A lysine near the start of a helix, with another lysine three residues to either side, marks the binding site on the helix-turn-helix type 11 domain-containing protein from Ligilactobacillus. The binder is an antibody Fv. Every structure here is modelled, and every effect on binding is a computational judgement rather than a measurement.

Target sequence: MFDFNAKPNKQEKAIIAYLKSKHKKSGLWYSTTVEKIAKDFNTNIETIEKVLRSIKDKLLFDIRLSNNGKVKSYCTIGLFK

Starting Fv: VH: EVQLQQFGAELVKPGASVKISCKASGYTSTNYGMDWVKQSHGKSLEWIGDINLNTGFTVYNQKFKGKATLTVDKSSSTAYMELRSLTSEDTAIYYCAREEDGTYEHWGQGTSVTVSS VL: DIVMTQSPSSLSVSAGEKVTMSCKSSQSAFDELIGEYGLAWYQQKPGQPPKLLISGASNLQSGVPDRFTGSGSGTDFTLTISSVQAEDLAVYYCQNSVKVTVTFGAGTKLELK

Computed backbone of the complex, before any changes:
């Protein structure tokens, strides 16, 4: 179920900030894995998958998730300054 | 009604650790963060971090990484904060507060931690 | 991290007077994820935890007297008490939650003459 009006929680904000920081180096697209994010946050894969799914369902950040644990994000905000 | 219960005082020695608790009750929803905030005497409030009560996922202020460890016991709705390697600079009141949409409407009464010299 | 600067550090006024205090953030307090300002005001009386007064820069919390008004935009915010009461003796803090790290101002202490 999409939750268009839900506000981000702290974990969602932290992962969005993480992705934005990666886009400063990678440009419009960033590719990673759920496993890499889980390692960087010192937490388990299931927890990261749930947070990423929630970010996508709330339309907070453009994230593409695959069933093999690949993550691709897209961000234009702030990249051209 | 949401209530956050903290115990009032801890007297500890330098170099030791302390673990303080925050028991949550009266919830109508379970998907809130529990935040910890330090207040030294005569000083402002410093945010320590947030823990999700359902998942145990933590987000720390970089300043407090290595000093504070946040955990949760989901079955008892109790959040914990452990402060390690205590020094006089850790003497403060430590609040737990429920985070909702970036603000804190519900606060514990605070735990006073005193690190004796 | 966003630095929150409050002024003045203290105020001494008579009951019934209008009080204005300032909070400036080092970066915009507008939270693009929610489309609102991530700016809040708290009142802290001696021996008590902070009490939330204002969220979203201007949204008065339920149960807070309407003599309290939050205003401002961008980086500049104001808390106004239209007619100070004896019960308003406290320290007032602004708080920013736009970034992941939450930051508070140093506070403005309100005293009655």
């Amino acid at each position: 179920m999409f939750d268009f009006n839900a506000k981000p929680n702290k974990q969602e904000k932290a992962i969005i900030a993480y992705l934005k920081s990666k886009h400063k180096k990678s440009g419009l697209w960033y590719s990673t894995t759920v496993e890499k994010i889980a390692k960087d946050f010192n937490t388990n894969i299931e927890t990261i998958e749930k947070v990423l799914r929630s970010i996508k369902d709330k339309l907070l950040f453009d994230i593409r998730l695959s069933n093999n644990g690949k993550v691709k994000s897209y961000c234009t905000i702030g990249l051209f300054k | 009604e949401v209530q956050l219960q903290q115990f009032g005082a801890e007297l500890v020695k330098p170099g030791a650790s302390v673990k303080i608790s925050c028991k949550a009750s009266g919830y109508t929803s379970t998907n809130y963060g529990m935040d910890w905030v330090k207040q030294s005497h005569g000083k402002s409030l410093e945010w320590i971090g947030d823990i999700n009560l359902n998942t145990g996922f933590t987000v720390y202020n970089q300043k407090f990484k290595g000093k504070a460890t946040l955990t949760v016991d989901k079955s008892s709705s109790t959040a914990y904060m452990e402060l390690r390697s205590l020094t006089s600079e850790d003497t403060a009141i430590y609040y737990c507060a429920r985070e909702e949409d970036g603000t804190y409407e519900h606060w514990g009464q605070g735990t006073s931690v005193t690190v004796s010299s | 991290d966003i630095v929150m600067t409050q002024s003045p550090s203290s105020l001494s006024v008579s009951a019934g007077e209008k009080v204005t205090m300032s909070c400036k953030s080092s970066q915009s307090a507008f939270d693009e994820l929610i489309g609102e300002y991530g700016l809040a005001w708290y009142q802290q009386k001696p021996g008590q935890p902070p009490k939330l007064l204002i969220s979203g820069a201007s949204n008065l919390q339920s149960g807070v007297p309407d003599r309290f008004t939050g205003s401002g935009s961008g980086t500049d915010f104001t808390l106004t008490i239209s007619s100070v009461q004896a019960e308003d003796l406290a320290v007032y803090y602004c708080q920013n939650s736009v970034k992941v790290t939450v930051t508070f101002g140093a506070g403005t202490k309100l005293e009655l003459k």

Numbering runs sequentially along each chain. Binder residues carry HC or LC for the heavy or light chain, and unprefixed residues belong to the target. At the outset, HC Asp50 and HC Val59 rest against the central Lys10, while LC Glu36 and LC Asp31 form salt bridges with Lys7 and Lys13. HC Phe57 lies against Gln11, Ile15, Phe41 and Thr47. Each mutant is built from, and compared with, the best design so far, called the working design.

Under HC D101N, predicted binding to the target is better. This CDR-H3 residue packs against Lys7 as either aspartate or asparagine, so the contacts leave the gain unexplained. The aspartate forms no salt bridge there, and a neutral amide may be cheaper to shield from water. The swap is kept.

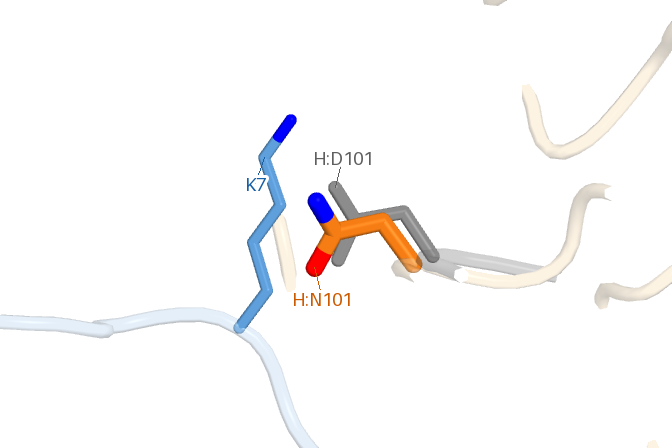
HC D101N beside Lys7, with the old side chain in gray, the new one in orange and the target in blue. Only one of the repeated predictions is pictured each time, with dashes for its possible hydrogen bonds; only those that persist from model to model count as bonds in the text.

For HC V59S/LC E36Q, computed binding worsens sharply. The mutant cannot be placed reliably on the target. Serine offers less nonpolar surface than the valine that touches Lys10, Gln11 and Ala14, and glutamine lacks the charge that pairs with Lys7. Either loss could be responsible.

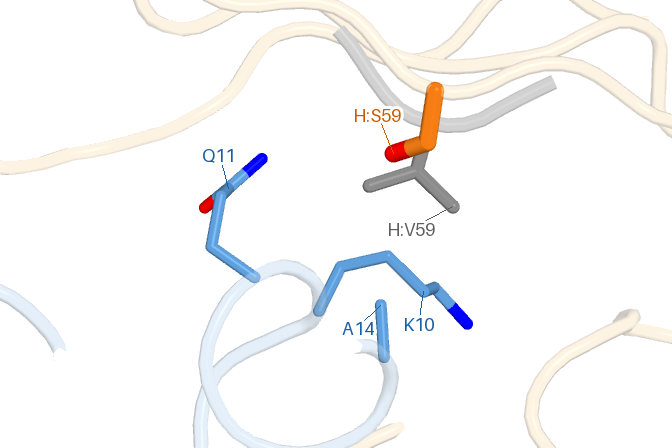
HC V59S, overlaid on the earlier pose, with Lys10, Gln11 and Ala14.

With HC G33Y/N101D in place, the target is predicted to be engaged far worse than by the working design. No dependable binding mode emerges. One swap restores the less favoured aspartate beside Lys7. The other puts a large ring in CDR-H1 where glycine makes no lasting contact, possibly crowding the interface.

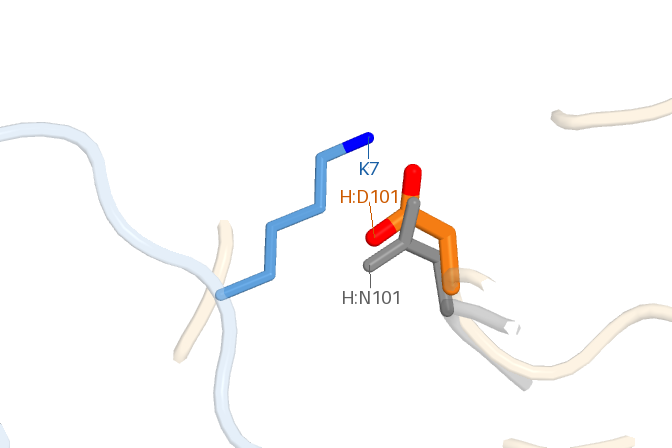
HC N101D next to Lys7.

HC F57R/LC L33P/LC V98F likely makes the Fv a much looser binder. Its position on the target becomes uncertain. In the working design, HC Phe57 covers Gln11, Ile15, Phe41, Thr47, Ile48 and Val51, a largely nonpolar patch that should suit arginine poorly. Proline also replaces a leucine touching Pro8, Lys13 and Ile16, and phenylalanine enlarges a residue that only grazes Lys13, so the cause cannot be assigned.

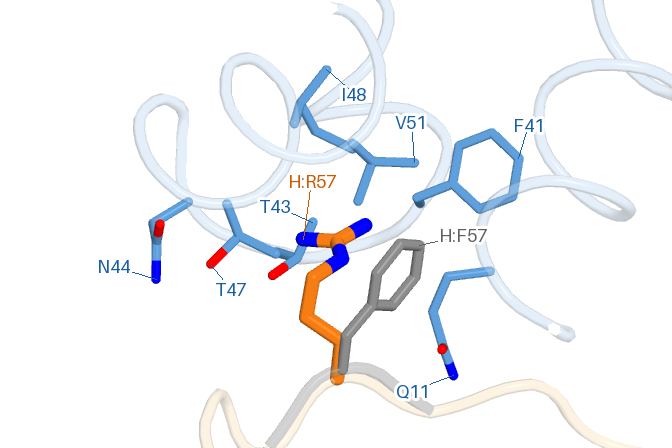
HC F57R, superimposed on the earlier pose, with Gln11, Phe41, Thr47, Ile48 and Val51.

Under HC T55N, modelled binding is essentially unaffected. Where threonine only brushes Thr47, asparagine packs against it and hydrogen-bonds to Gln11. However, HC Trp47 loses contact with Lys10 and HC Phe57 with Ile48, which may cancel the benefit. The threonine stays.

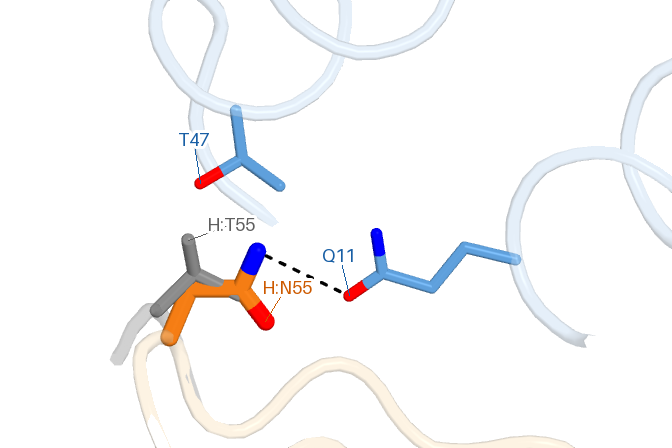
HC T55N with Gln11 and Thr47.

For HC E99D/LC I34V, predicted binding improves. The shorter acid in CDR-H3 makes a salt bridge with Lys10 that the glutamate does not, and HC Asp35 gains one too, although LC Val100 loses its backbone hydrogen bond to that lysine. LC Val34 preserves the isoleucine's packing on Lys7 and Pro8. Better charge pairing is a plausible explanation, but neither swap is tested alone. Both enter the working design.

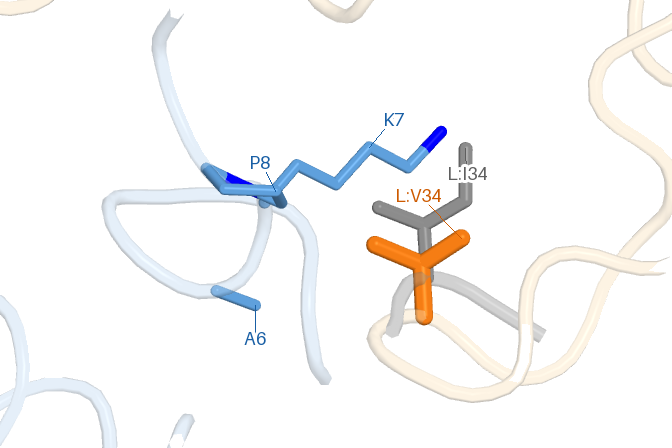
LC I34V with Ala6, Lys7 and Pro8.

With HC D35E/HC Y104N/LC L33G in place, the target is expected to be held much more weakly. The lengthened acid gives up its salt bridge and scarcely reaches Lys10, and the tyrosine's light touch on the same lysine disappears. Glycine removes all the leucine's packing on Pro8, Lys13 and Ile16. The penalty may reflect losses in both chains.

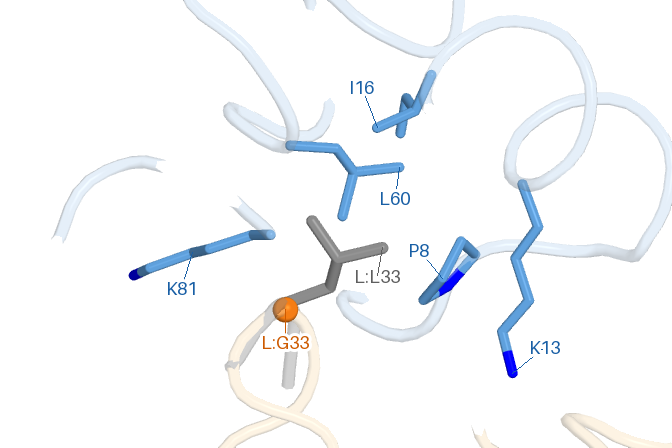
LC L33G with Pro8, Lys13 and Ile16.

HC G33N/LC V98A/LC K99G likely yields a tighter binder. HC Asn33 hydrogen-bonds to Gln11, where glycine has no stable contact. In CDR-L3, LC Ala98 drops a marginal contact with Lys13, LC Gly99 gains a backbone hydrogen bond to it, and LC Val100 recovers its bond to Lys10. Removing a lysine may also ease repulsion from this basic site. The gain comes although HC Asp35 and HC Asp99 lose their salt bridges to Lys10 and LC Leu33 leaves Pro8. All three swaps are carried forward.

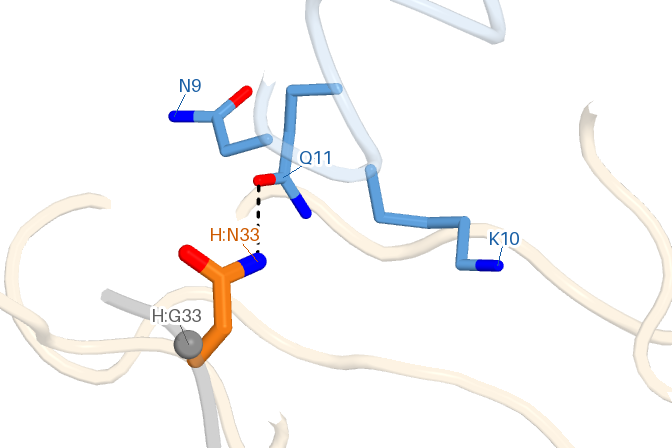
HC G33N with Asn9, Lys10 and Gln11.

Under LC D31Y/V34G, predicted binding is far worse. Tyrosine packs against Pro8 and Lys13 but cannot replace the aspartate's salt bridge to Lys13. Glycine abandons the valine's hold on Pro8 and hardly meets Lys7. New backbone hydrogen bonds to Lys13 from LC Ser97 and LC Ala98, and added packing of LC Glu36 on Lys7, apparently fail to compensate.

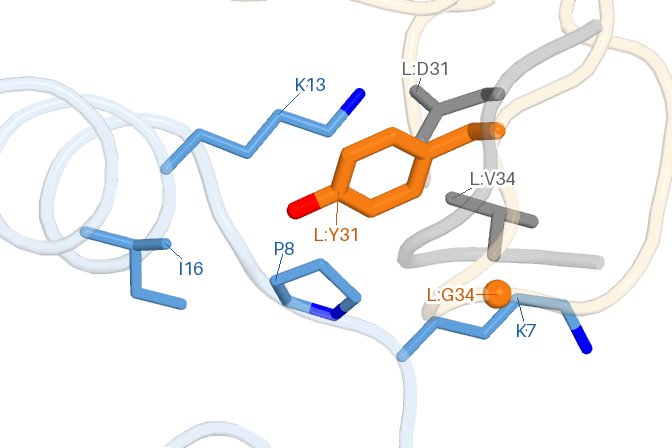
LC D31Y/V34G with Lys7, Pro8, Lys13 and Ile16.

For HC D50E/LC E36Y, computed binding falls steeply. The modelled complex has no trustworthy arrangement. HC Asp50 ordinarily packs on Lys10 and hydrogen-bonds to Gln11, a fit that an extra methylene could disturb. Tyrosine at LC 36 meanwhile removes the charged partner of Lys7, as glutamine does in the earlier mutant.

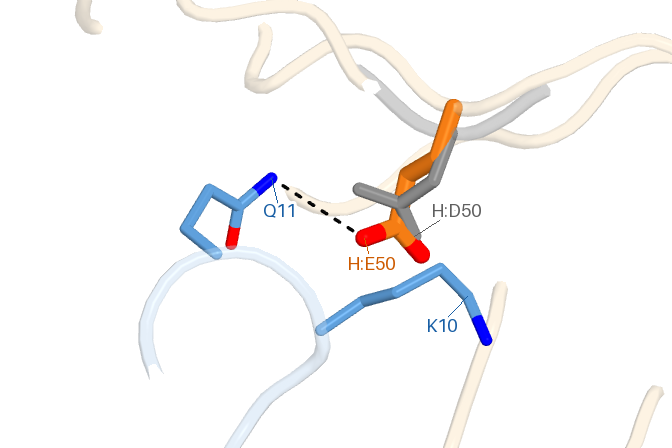
HC D50E with Lys10 and Gln11.

With HC N101D/LC A29L in place, modelled engagement is much poorer than in the working design. The aspartate still packs on Lys7, neither residue at LC 29 makes steady contact with the target, and small contacts are even gained elsewhere. The contacts therefore offer no explanation. The result agrees with the earlier preference for HC Asn101, though the leucine could also distort CDR-L1.

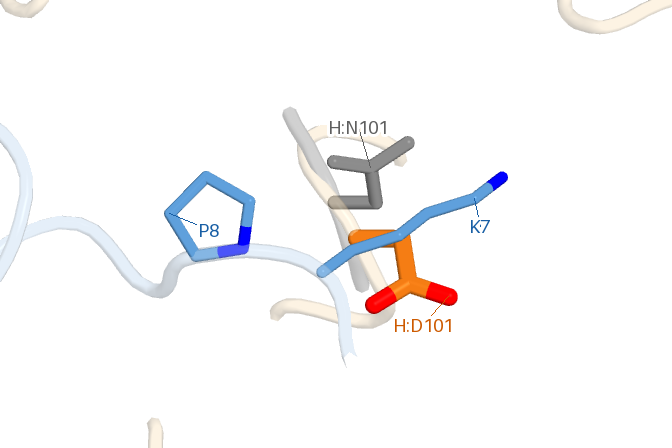
HC N101D with Lys7 and Pro8.

HC D50G/HC D99N/LC D31Y likely loosens binding greatly. No credible docked structure is obtained. Three acids vanish together: one touching Lys10 and Gln11, one at the fringe of Lys10, and one paired with Lys13. Losing so much negative charge opposite a lysine-rich surface is a reasonable explanation, though the individual shares are unknown.

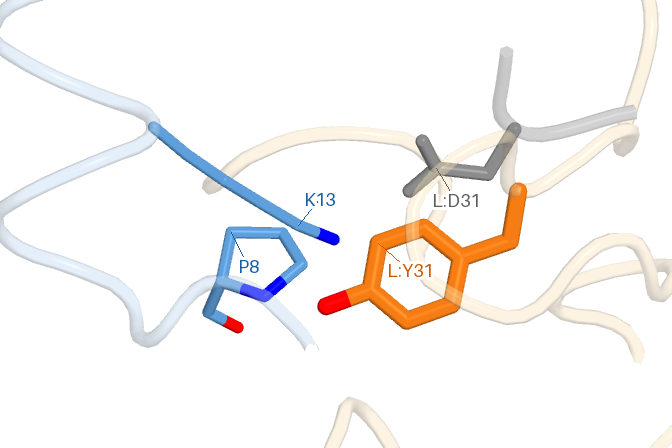
LC D31Y, placed on the earlier pose, with Pro8 and Lys13.

Under HC T55V/F57W, predicted binding is much weaker. Tryptophan touches the same residues as phenylalanine, and valine adds Lys50 to the contact with Thr47. HC Asp35 and HC Asp50 even gain salt bridges to Lys10. Yet HC Val59 leaves Ala14 and LC Val100 loses its backbone bond to Lys10, suggesting that the larger ring may shift how the Fv sits.

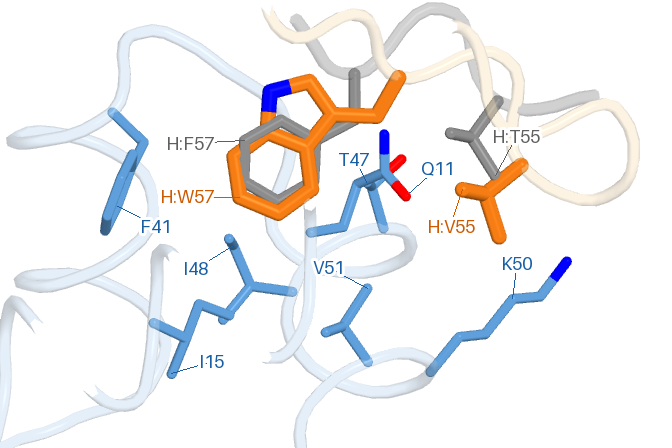
HC T55V/F57W with Gln11, Ile15, Phe41, Thr47, Ile48, Lys50 and Val51.

For HC F57Y, computed binding worsens greatly. Here a single added hydroxyl is the only change. The ring keeps its backbone hydrogen bond to Gln11 but loses Ile15 and Ile48, and HC Thr55 leaves Thr47. As with tryptophan, HC Val59 parts from Ala14 and LC Val100 loses its bond to Lys10, while salt bridges to Lys10 appear. The patch seems to accommodate neither extra bulk nor polarity.

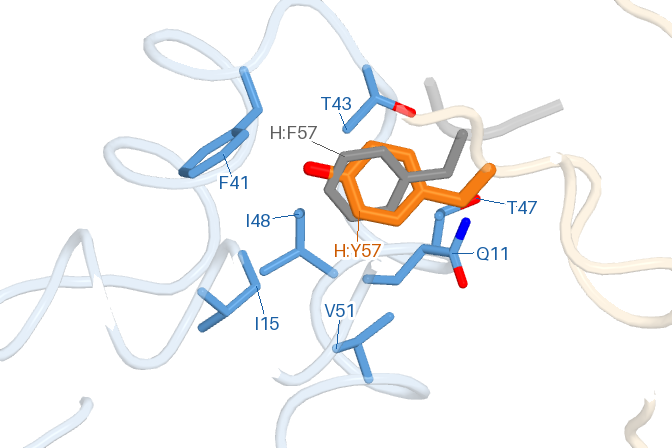
HC F57Y with Gln11, Ile15, Phe41, Thr47, Ile48 and Val51.

With HC N33G/HC D99N/LC G99S in place, the target is predicted to be engaged less well. The hydrogen bond from HC Asn33 to Gln11 is gone, as is the backbone bond from LC Gly99 to Lys13, although LC Ser97 forms one instead. HC 99 remains at the edge of Lys10, now uncharged. The decline is consistent with those two bonds being useful, without isolating either.

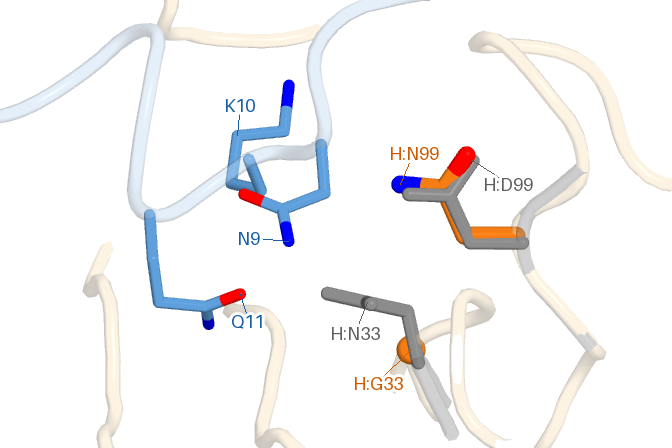
HC N33G/D99N with Asn9, Lys10 and Gln11.

HC M34L likely makes the Fv neither a tighter nor a looser binder. Neither side chain has a persistent contact with the target, and exchanging similarly sized nonpolar residues presumably leaves CDR-H1 undisturbed. The methionine is retained.

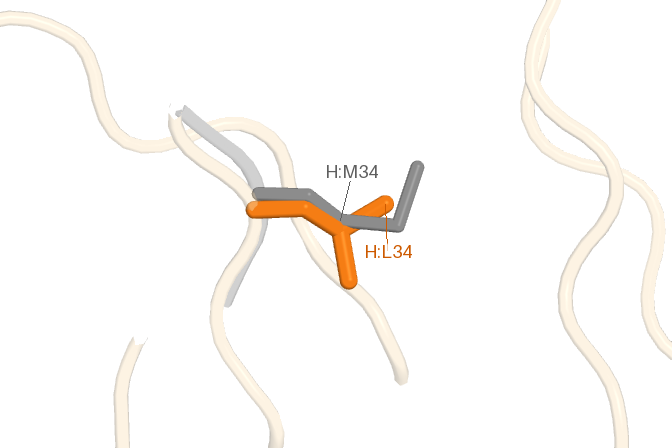
HC M34L, with no target residue near enough to be shown.

The best design overall combines HC G33N/E99D/D101N with LC I34V/V98A/K99G. Its interface is modelled with confidence, and its predicted binding is far better than that of the starting Fv.

Final Fv: VH: EVQLQQFGAELVKPGASVKISCKASGYTSTNYNMDWVKQSHGKSLEWIGDINLNTGFTVYNQKFKGKATLTVDKSSSTAYMELRSLTSEDTAIYYCARDENGTYEHWGQGTSVTVSS VL: DIVMTQSPSSLSVSAGEKVTMSCKSSQSAFDELVGEYGLAWYQQKPGQPPKLLISGASNLQSGVPDRFTGSGSGTDFTLTISSVQAEDLAVYYCQNSAGVTVTFGAGTKLELK

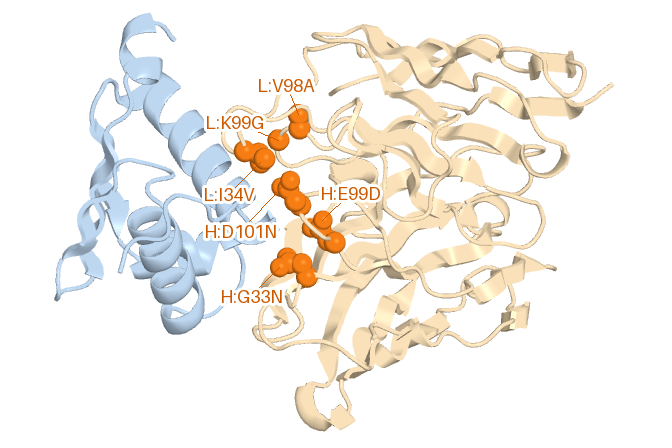
The whole final complex, with the target in pale blue, the binder in pale orange and side chains that differ from the start as orange spheres.

Against this target, the predictions favour phenylalanine at HC 57, filling the patch around Ile15, Phe41, Ile48 and Val51, and a neutral amide at HC 101 beside Lys7. These two preferences rest on single swaps. Combined swaps suggest keeping acids at LC 31 and LC 36 for Lys13 and Lys7, and short polar residues at HC 33 and HC 50 for Gln11. They also support aliphatic side chains at HC 59, LC 33 and LC 34, and a compact CDR-L3 whose backbone bonds to Lys10 and Lys13.

The predictions discourage larger or more polar residues at HC 57, glycine in place of the CDR-L1 packing residues, and removal of the acids paired with the flanking lysines. Extra salt bridges to Lys10 are an unreliable guide, since they also appear in mutants predicted to bind much worse.